Nanobody variants against a helix, loop and strand of anthranilate phosphoribosyltransferase

The nanobody covers a surface of anthranilate phosphoribosyltransferase where a helix runs through a short loop into a β-strand. This surface offers aliphatic side chains, a lysine, a proline and backbone groups available for hydrogen bonding. All structures and effects described here come from computational prediction, and none is confirmed by experiment.

Target sequence: MLTAIVLIDTAPDVIPEVAETVAGLAGVSEVYSVTGRADLVAIVRVRDHDKLADVIADGISKVPGVVRTETLLAFRAYSQVDLEQAFEIGLED

Starting nanobody sequence: QVQLVETGGGLVQPGGSLRLSCTASGFTLSDGVSYWVRQAPGKGLEWLSGINDDGSLKSYARSVKGRFTISRDNAKNTLYLQMNSLQPDDTAVYFCVKLGFDERLGSTYDYWGQGTQVTVSS

Residues are numbered sequentially along each chain, not by an antibody scheme. In the starting model, binder Phe101 rests on Ile56 and Ala57 of the target helix, and binder Val33 and Asp53 meet target Lys62. Binder Asn52, Leu57 and Ser59 gather around Pro64 in the target loop. Binder Tyr35, Leu99, Gly106 and Thr108 follow the strand, while framework Trp47 touches target Ala11. Each mutant is compared with the parent sequence, meaning the best design up to that point.

The first mutant is Y35I/L99T/G106I. In the parent sequence, Tyr35 touches target Val67, Leu99 touches target Val66 and Val67, and the Gly106 backbone hydrogen bonds with target Thr71. Predicted affinity falls sharply. The mutant has no reliable placement on the target, so its contacts are unknown. Three β-branched residues may fit poorly along the strand, but their effects cannot be separated.

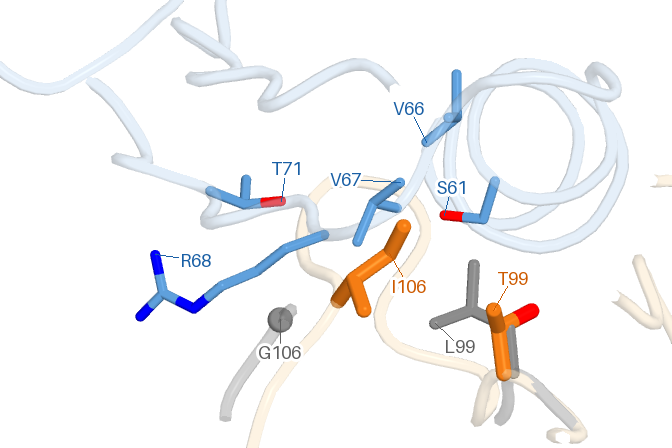
G106I and L99T are laid onto the parent pose near target Ser61, Val66, Val67, Arg68 and Thr71, with old side chains gray, new ones orange and target residues blue. Each close-up shows one of several predicted models, with close polar atoms joined by dashes; the text goes by what most predictions agree on, which may be fewer bonds.

D53W replaces a CDR2 aspartate that lies against target Lys62 and forms a salt bridge with it. The predicted effect is strongly negative, and the position of the nanobody becomes uncertain. Tryptophan is bulky and uncharged, so the likely cost is the lost charge pair, perhaps with some crowding.

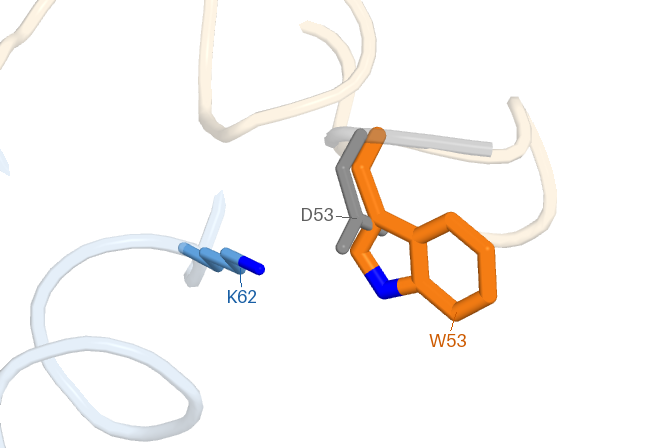
The D53W edit is shown with target Lys62.

N52D changes the adjacent CDR2 residue, an asparagine in contact with target Pro64. The modelled interaction gets much weaker, and no dependable complex emerges. Aspartate has nearly the shape of asparagine, which points to chemistry as the cause: a negative charge may be costly beside the nonpolar proline ring, where water is partly excluded.

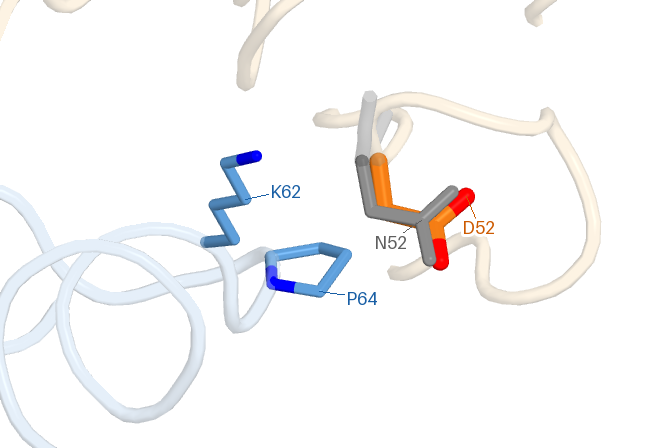
N52D appears alongside target Lys62 and Pro64.

L29D alters a CDR1 leucine that makes no consistent contact with the target. Predicted affinity rises, and the edit enters the parent sequence. Binder Asp29 has no consistent target partner either, so direct contacts do not explain the gain. An effect on loop shape or overall charge is possible.

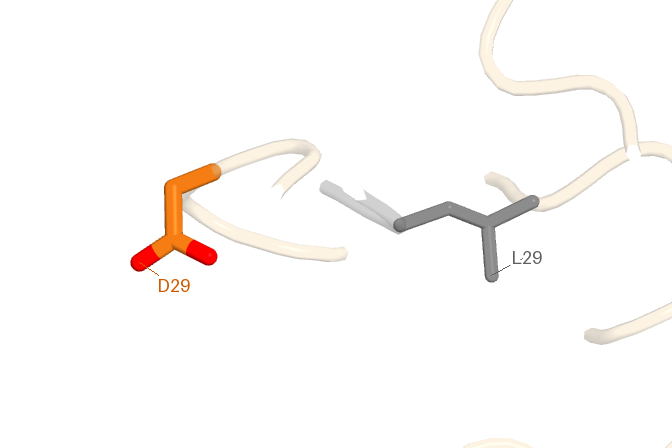
L29D is shown with the old binder laid onto the new pose and no target residue near enough to draw.

L57V shortens a CDR2 leucine that leans on target Pro64. This edit is predicted to impair binding and is not kept. Valine still reaches the proline, so no lost contact accounts for the result. Its branch close to the backbone may suit the local conformation less well.

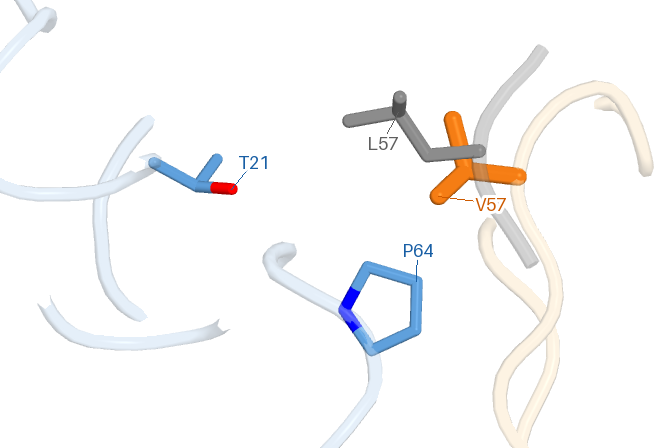
L57V is drawn with target Thr21 and Pro64.

E103Y replaces a CDR3 glutamate that only grazes Ala53 and Ala57 on the target helix. The modelled interaction gets stronger, and the edit is carried forward. The tyrosine settles against both alanines. Their small methyl groups leave a shallow nonpolar patch, which probably suits a flat aromatic ring better than a carboxylate.

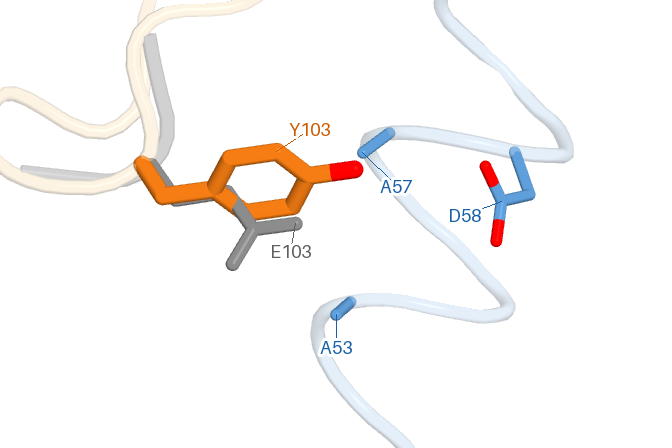
E103Y is shown beside target Ala53, Ala57 and Asp58.

V33A trims a CDR1 valine that sits against target Lys62. The predicted effect is positive, and this mutant becomes the parent sequence. Alanine keeps the lysine contact despite its smaller size. The contact alone does not explain the gain, although less bulk may let CDR1 approach the end of the helix more closely.

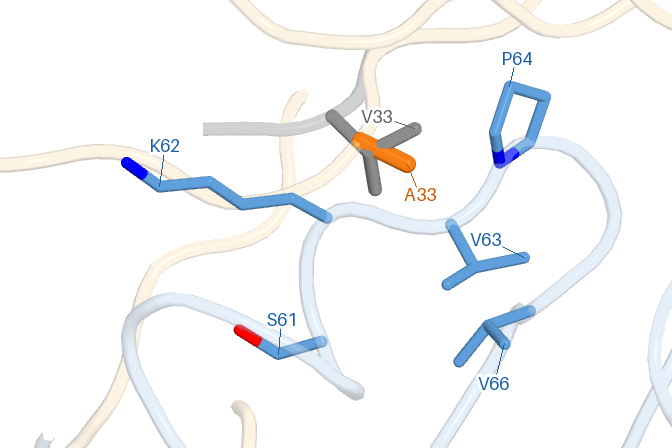
V33A appears with target Ser61, Lys62, Val63, Pro64 and Val66.

G50M adds a long side chain to a CDR2 glycine that has only marginal contact with target Pro64. Predicted affinity decreases greatly, and the nanobody cannot be placed with confidence. A plausible reading is that the target loop needs the space that glycine leaves open.

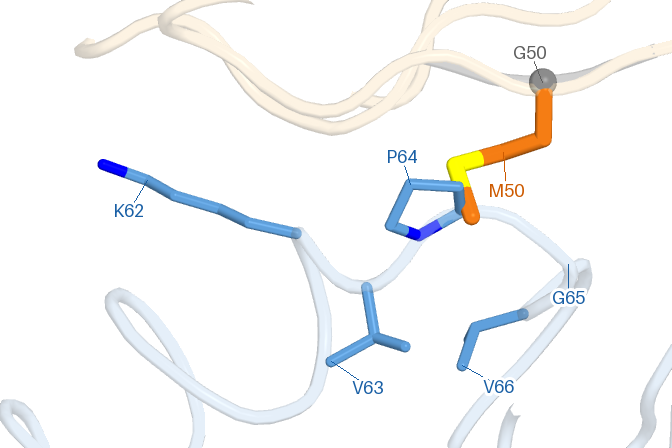
G50M is laid onto the parent pose beside target residues Lys62 through Val66.

L99Y exchanges the CDR3 leucine that contacts target Val67 for an aromatic residue. The edit is predicted to impair binding severely. No trustworthy arrangement is available to show new contacts. Leucine is a good aliphatic partner for valine, and the longer, rigid tyrosine with its polar hydroxyl may not fit the same space.

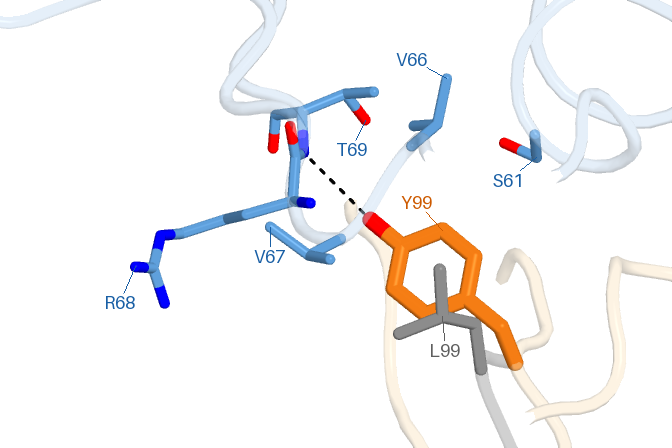
L99Y is shown with target Ser61, Val66, Val67, Arg68 and Thr69.

T108D changes a CDR3 threonine that touches target Thr69 and hydrogen bonds to its backbone through both main chain and side chain. Predicted affinity falls steeply, leaving the binding geometry unresolved. Aspartate cannot donate a hydrogen bond as the threonine hydroxyl does, and it is less inclined to an extended backbone. Either difference could disturb pairing with the strand.

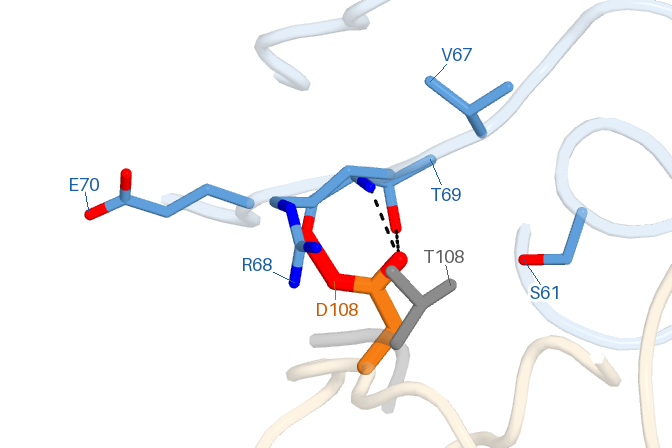
T108D is drawn near target Ser61 and residues Val67 through Glu70.

G32Y/L105R/G106L combines edits in CDR1 and CDR3. Beforehand, Gly32 just brushes target Lys62, Leu105 has no lasting target contact, and Gly106 hydrogen bonds to target Thr71 through its backbone. Predicted affinity increases, and all three edits are kept. Binder Tyr32 now covers target Ala57, Ser61 and Lys62, whereas Arg105 only skims target Thr71. Binder Leu106 lies against target Leu52, Ala53, Ile56 and Thr71 and retains a hydrogen bond from its backbone to that threonine. Nearby, binder Phe101 gains contact with target Ser61, and binder Ser107 hydrogen bonds to the target Thr71 backbone. Filling space at the two former glycines is a likely source of the gain, but no edit is tested alone. The earlier mutant containing G106I also had other edits, so it does not establish a preference for leucine over isoleucine.

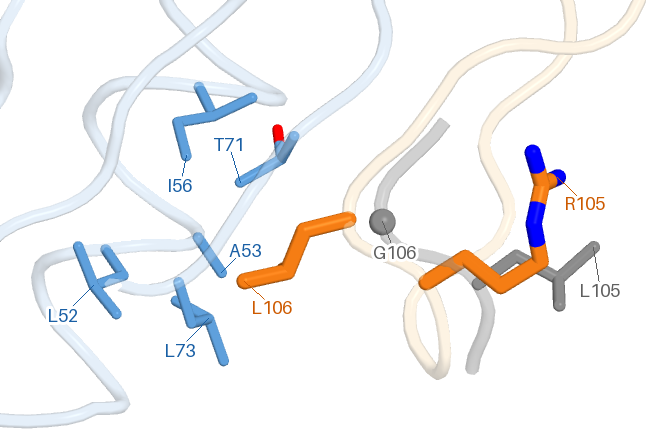
G106L and L105R are shown with target Leu52, Ala53, Ile56, Thr71 and Leu73.

N52E puts a longer, acidic residue in place of the asparagine next to target Pro64. The predicted effect is large and negative. Glutamate touches target Lys62 and Pro64 but forms no salt bridge. Elsewhere, target Ser61 loses its contact with binder Tyr32 and a backbone hydrogen bond that it makes with Ala33 in the parent sequence, and binder Leu106 leaves target Ile56. Together with N52D, this suggests that the position tolerates negative charge poorly, even with a lysine nearby.

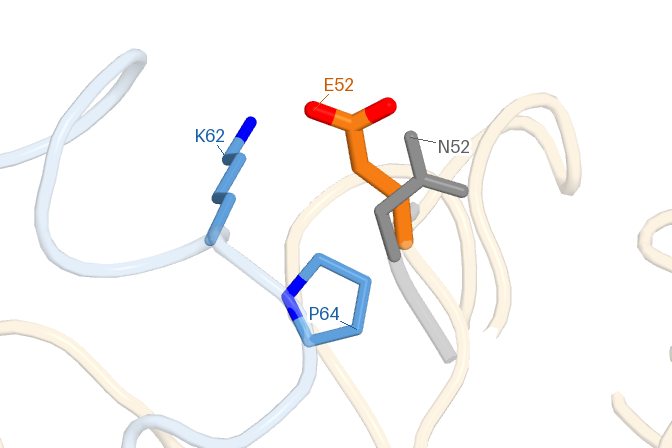
N52E appears next to target Lys62 and Pro64.

D31E lengthens a CDR1 aspartate that lies at the fringe of target Lys62. Predicted affinity is essentially unchanged, so the parent sequence stands. Glutamate makes the same faint contact, as might be expected when a peripheral residue keeps its charge.

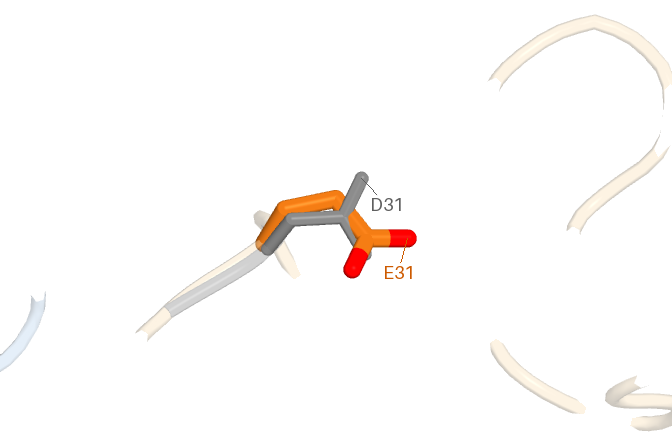
D31E is shown with no target residue close enough to include.

D53W is now made in the current parent sequence, where Asp53 still contacts target Lys62 and pairs with its charge. The modelled interaction gets weaker. Tryptophan finds no stable partner, and the lysine instead forms a salt bridge with binder Asp29 and touches binder Asp31. Asp29 also comes near the like charge of target Asp58. Binder Tyr32 loses target Ala57, and binder Ala33 loses both the lysine contact and its backbone bond with target Ser61. The substitute salt bridge may explain why the penalty is smaller than in the starting sequence, but it seems to come with a poorer fit for CDR1.

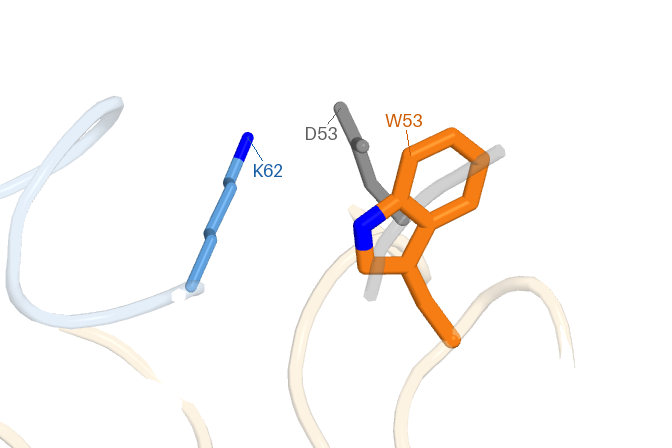
Target Lys62 is drawn with the D53W edit.

L57A cuts the leucine on target Pro64 back to a methyl group. The predicted effect is neutral, and leucine is retained. Alanine still touches the proline, so a long side chain appears unnecessary. The penalty for valine may therefore reflect its branched shape, although the two edits are made in different parent sequences.

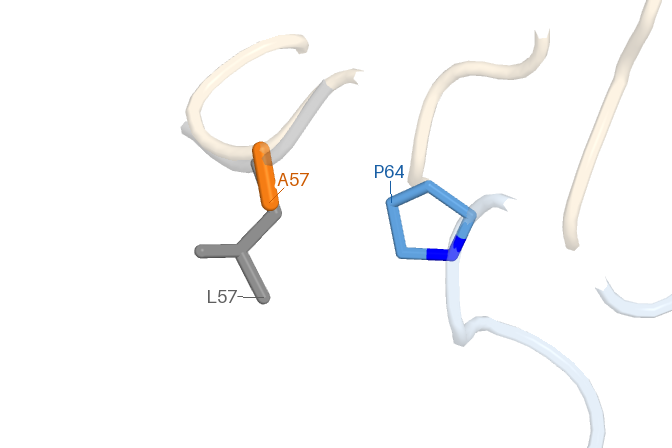
L57A is shown beside target Pro64.

K58R swaps one basic residue for another at a CDR2 position that scarcely reaches target Pro64. The modelled interaction stays about as strong, and the edit is not adopted. Arginine remains equally peripheral, which probably leaves its extra hydrogen bonding capacity with little to contribute.

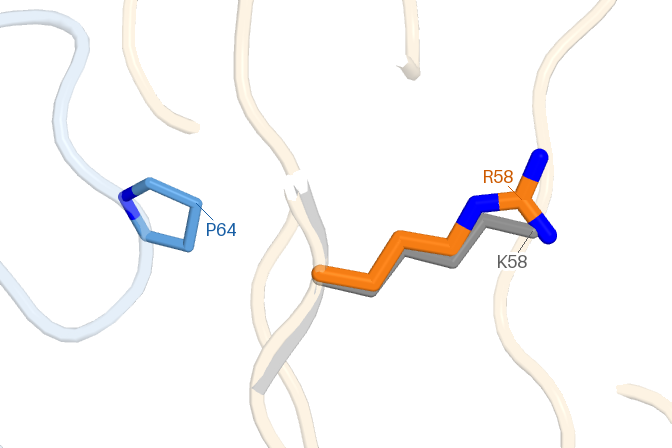
K58R appears with target Pro64.

T108N places a neutral amide at the threonine that touches target Thr69 and hydrogen bonds with its backbone. Predicted affinity decreases sharply. Asparagine keeps the packing and main-chain pairing, and it hydrogen bonds to target Ser61 and Thr69. However, the side-chain bond to the Thr69 backbone is gone, and binder Phe101 loses target Ser61. Since T108D is also strongly unfavorable, the position probably depends on the hydroxyl geometry or β-branching of threonine, which other hydrogen bonds do not replace.

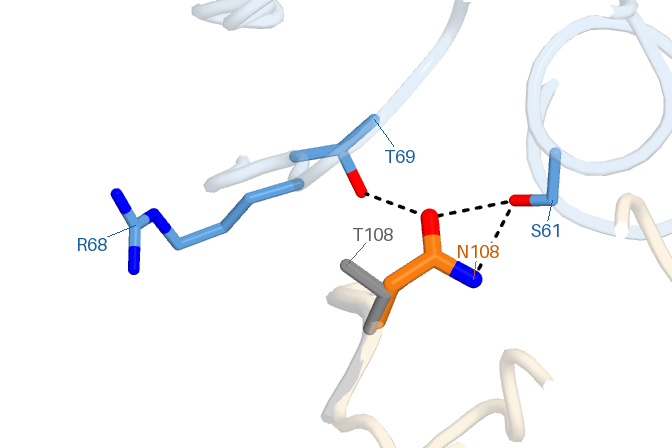
T108N is drawn with target Ser61, Arg68 and Thr69.

Y35V/D53T/L99S changes Tyr35 and Leu99, both resting on target Val67, along with Asp53, the salt bridge partner of target Lys62. The combination is predicted to impair binding greatly. Binder Val35 and Thr53 make no persistent contact, and Ser99 hardly reaches target Val67. Binder Tyr32 separates from target Ala57 and binder Ala33 from target Ser61 and Lys62, while framework Trp47 picks up target Pro12. Losing nonpolar cover and a charge pair together probably loosens the interface, though the share of each edit is unknown.

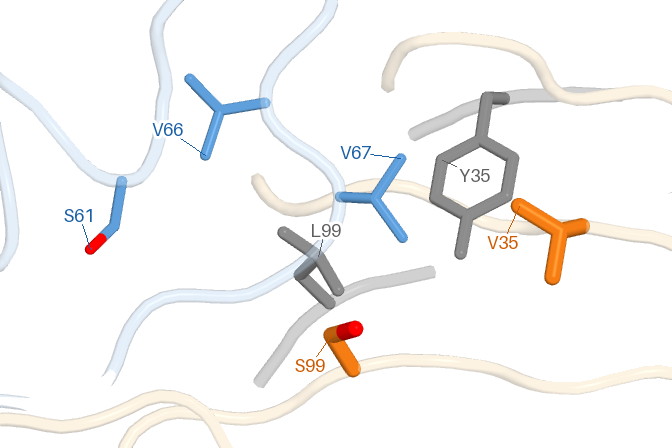
L99S and Y35V are shown near target Ser61, Val66 and Val67.

S59N enlarges a CDR2 serine that contacts target Pro64. Predicted affinity holds about level, and the parent sequence is unchanged. Asparagine keeps the proline contact, hydrogen bonds to its backbone and also reaches target Val14. These additions bring no evident benefit, perhaps because the amide gives up comparable interactions with water.

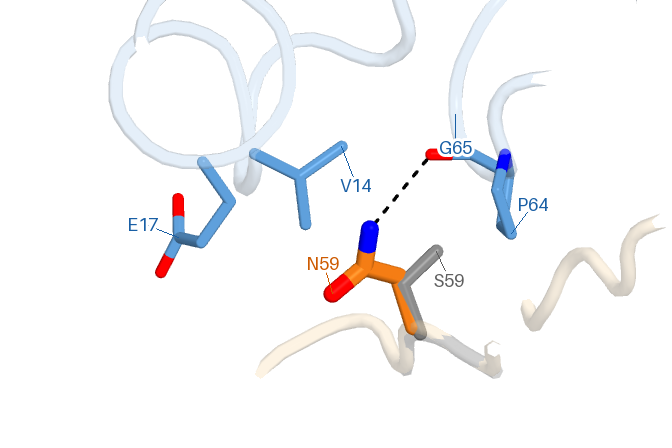
S59N appears with target Val14, Glu17, Pro64 and Gly65.

The best design overall carries L29D/G32Y/V33A/E103Y/L105R/G106L. Its modelled interaction is much stronger than that of the starting nanobody, and its interface is predicted with confidence. The framework also takes part, with binder Trp47 against target Ala11, Val14 and Gly65, and binder Arg62 forming a salt bridge with target Asp13.

Final nanobody sequence: QVQLVETGGGLVQPGGSLRLSCTASGFTDSDYASYWVRQAPGKGLEWLSGINDDGSLKSYARSVKGRFTISRDNAKNTLYLQMNSLQPDDTAVYFCVKLGFDYRRLSTYDYWGQGTQVTVSS

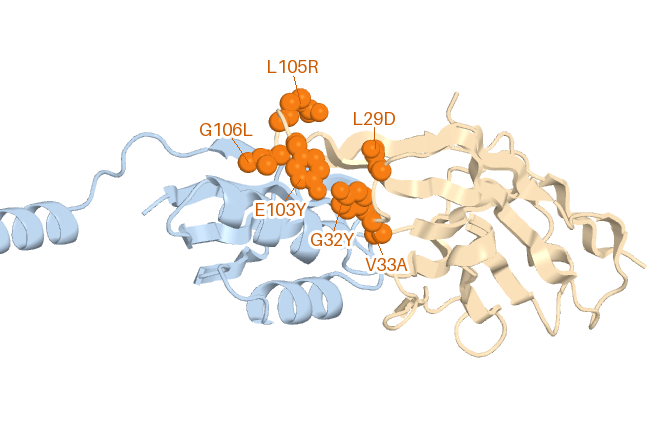
The whole final complex is shown with the target pale blue, the binder pale orange and the side chains that differ from the start as orange spheres.

The predictions favor a binder that covers the nonpolar face of the target helix while preserving a close fit to the loop and strand. On the helix, this means aromatic residues at binder positions 101 and 103. Tyr32 and Leu106 extend that cover, though they are supported only as a group with Arg105. Around target Lys62 and Pro64, the favored binder residues are an acidic Asp53 for the salt bridge, a neutral Asn52, a small Ala33 and glycine at position 50. Along the strand, the predictions favor an aliphatic Leu99 against target Val67 and a threonine at binder position 108 to bond with the target Thr69 backbone. Binder Tyr35 also covers target Val67, but its role is never isolated.

Away from these contacts, aspartate is favored at binder position 29 for reasons that remain unclear, and conservative edits at 31, 58 and 59 make little difference. The changes to avoid, according to the predictions, are an acid at 52, methionine at 50, tryptophan at 53, valine at 57, tyrosine at 99, and aspartate or asparagine at 108. Added hydrogen bonds alone do not reliably raise predicted affinity on this surface, whereas added packing on the helix accompanies the gains that are easiest to interpret.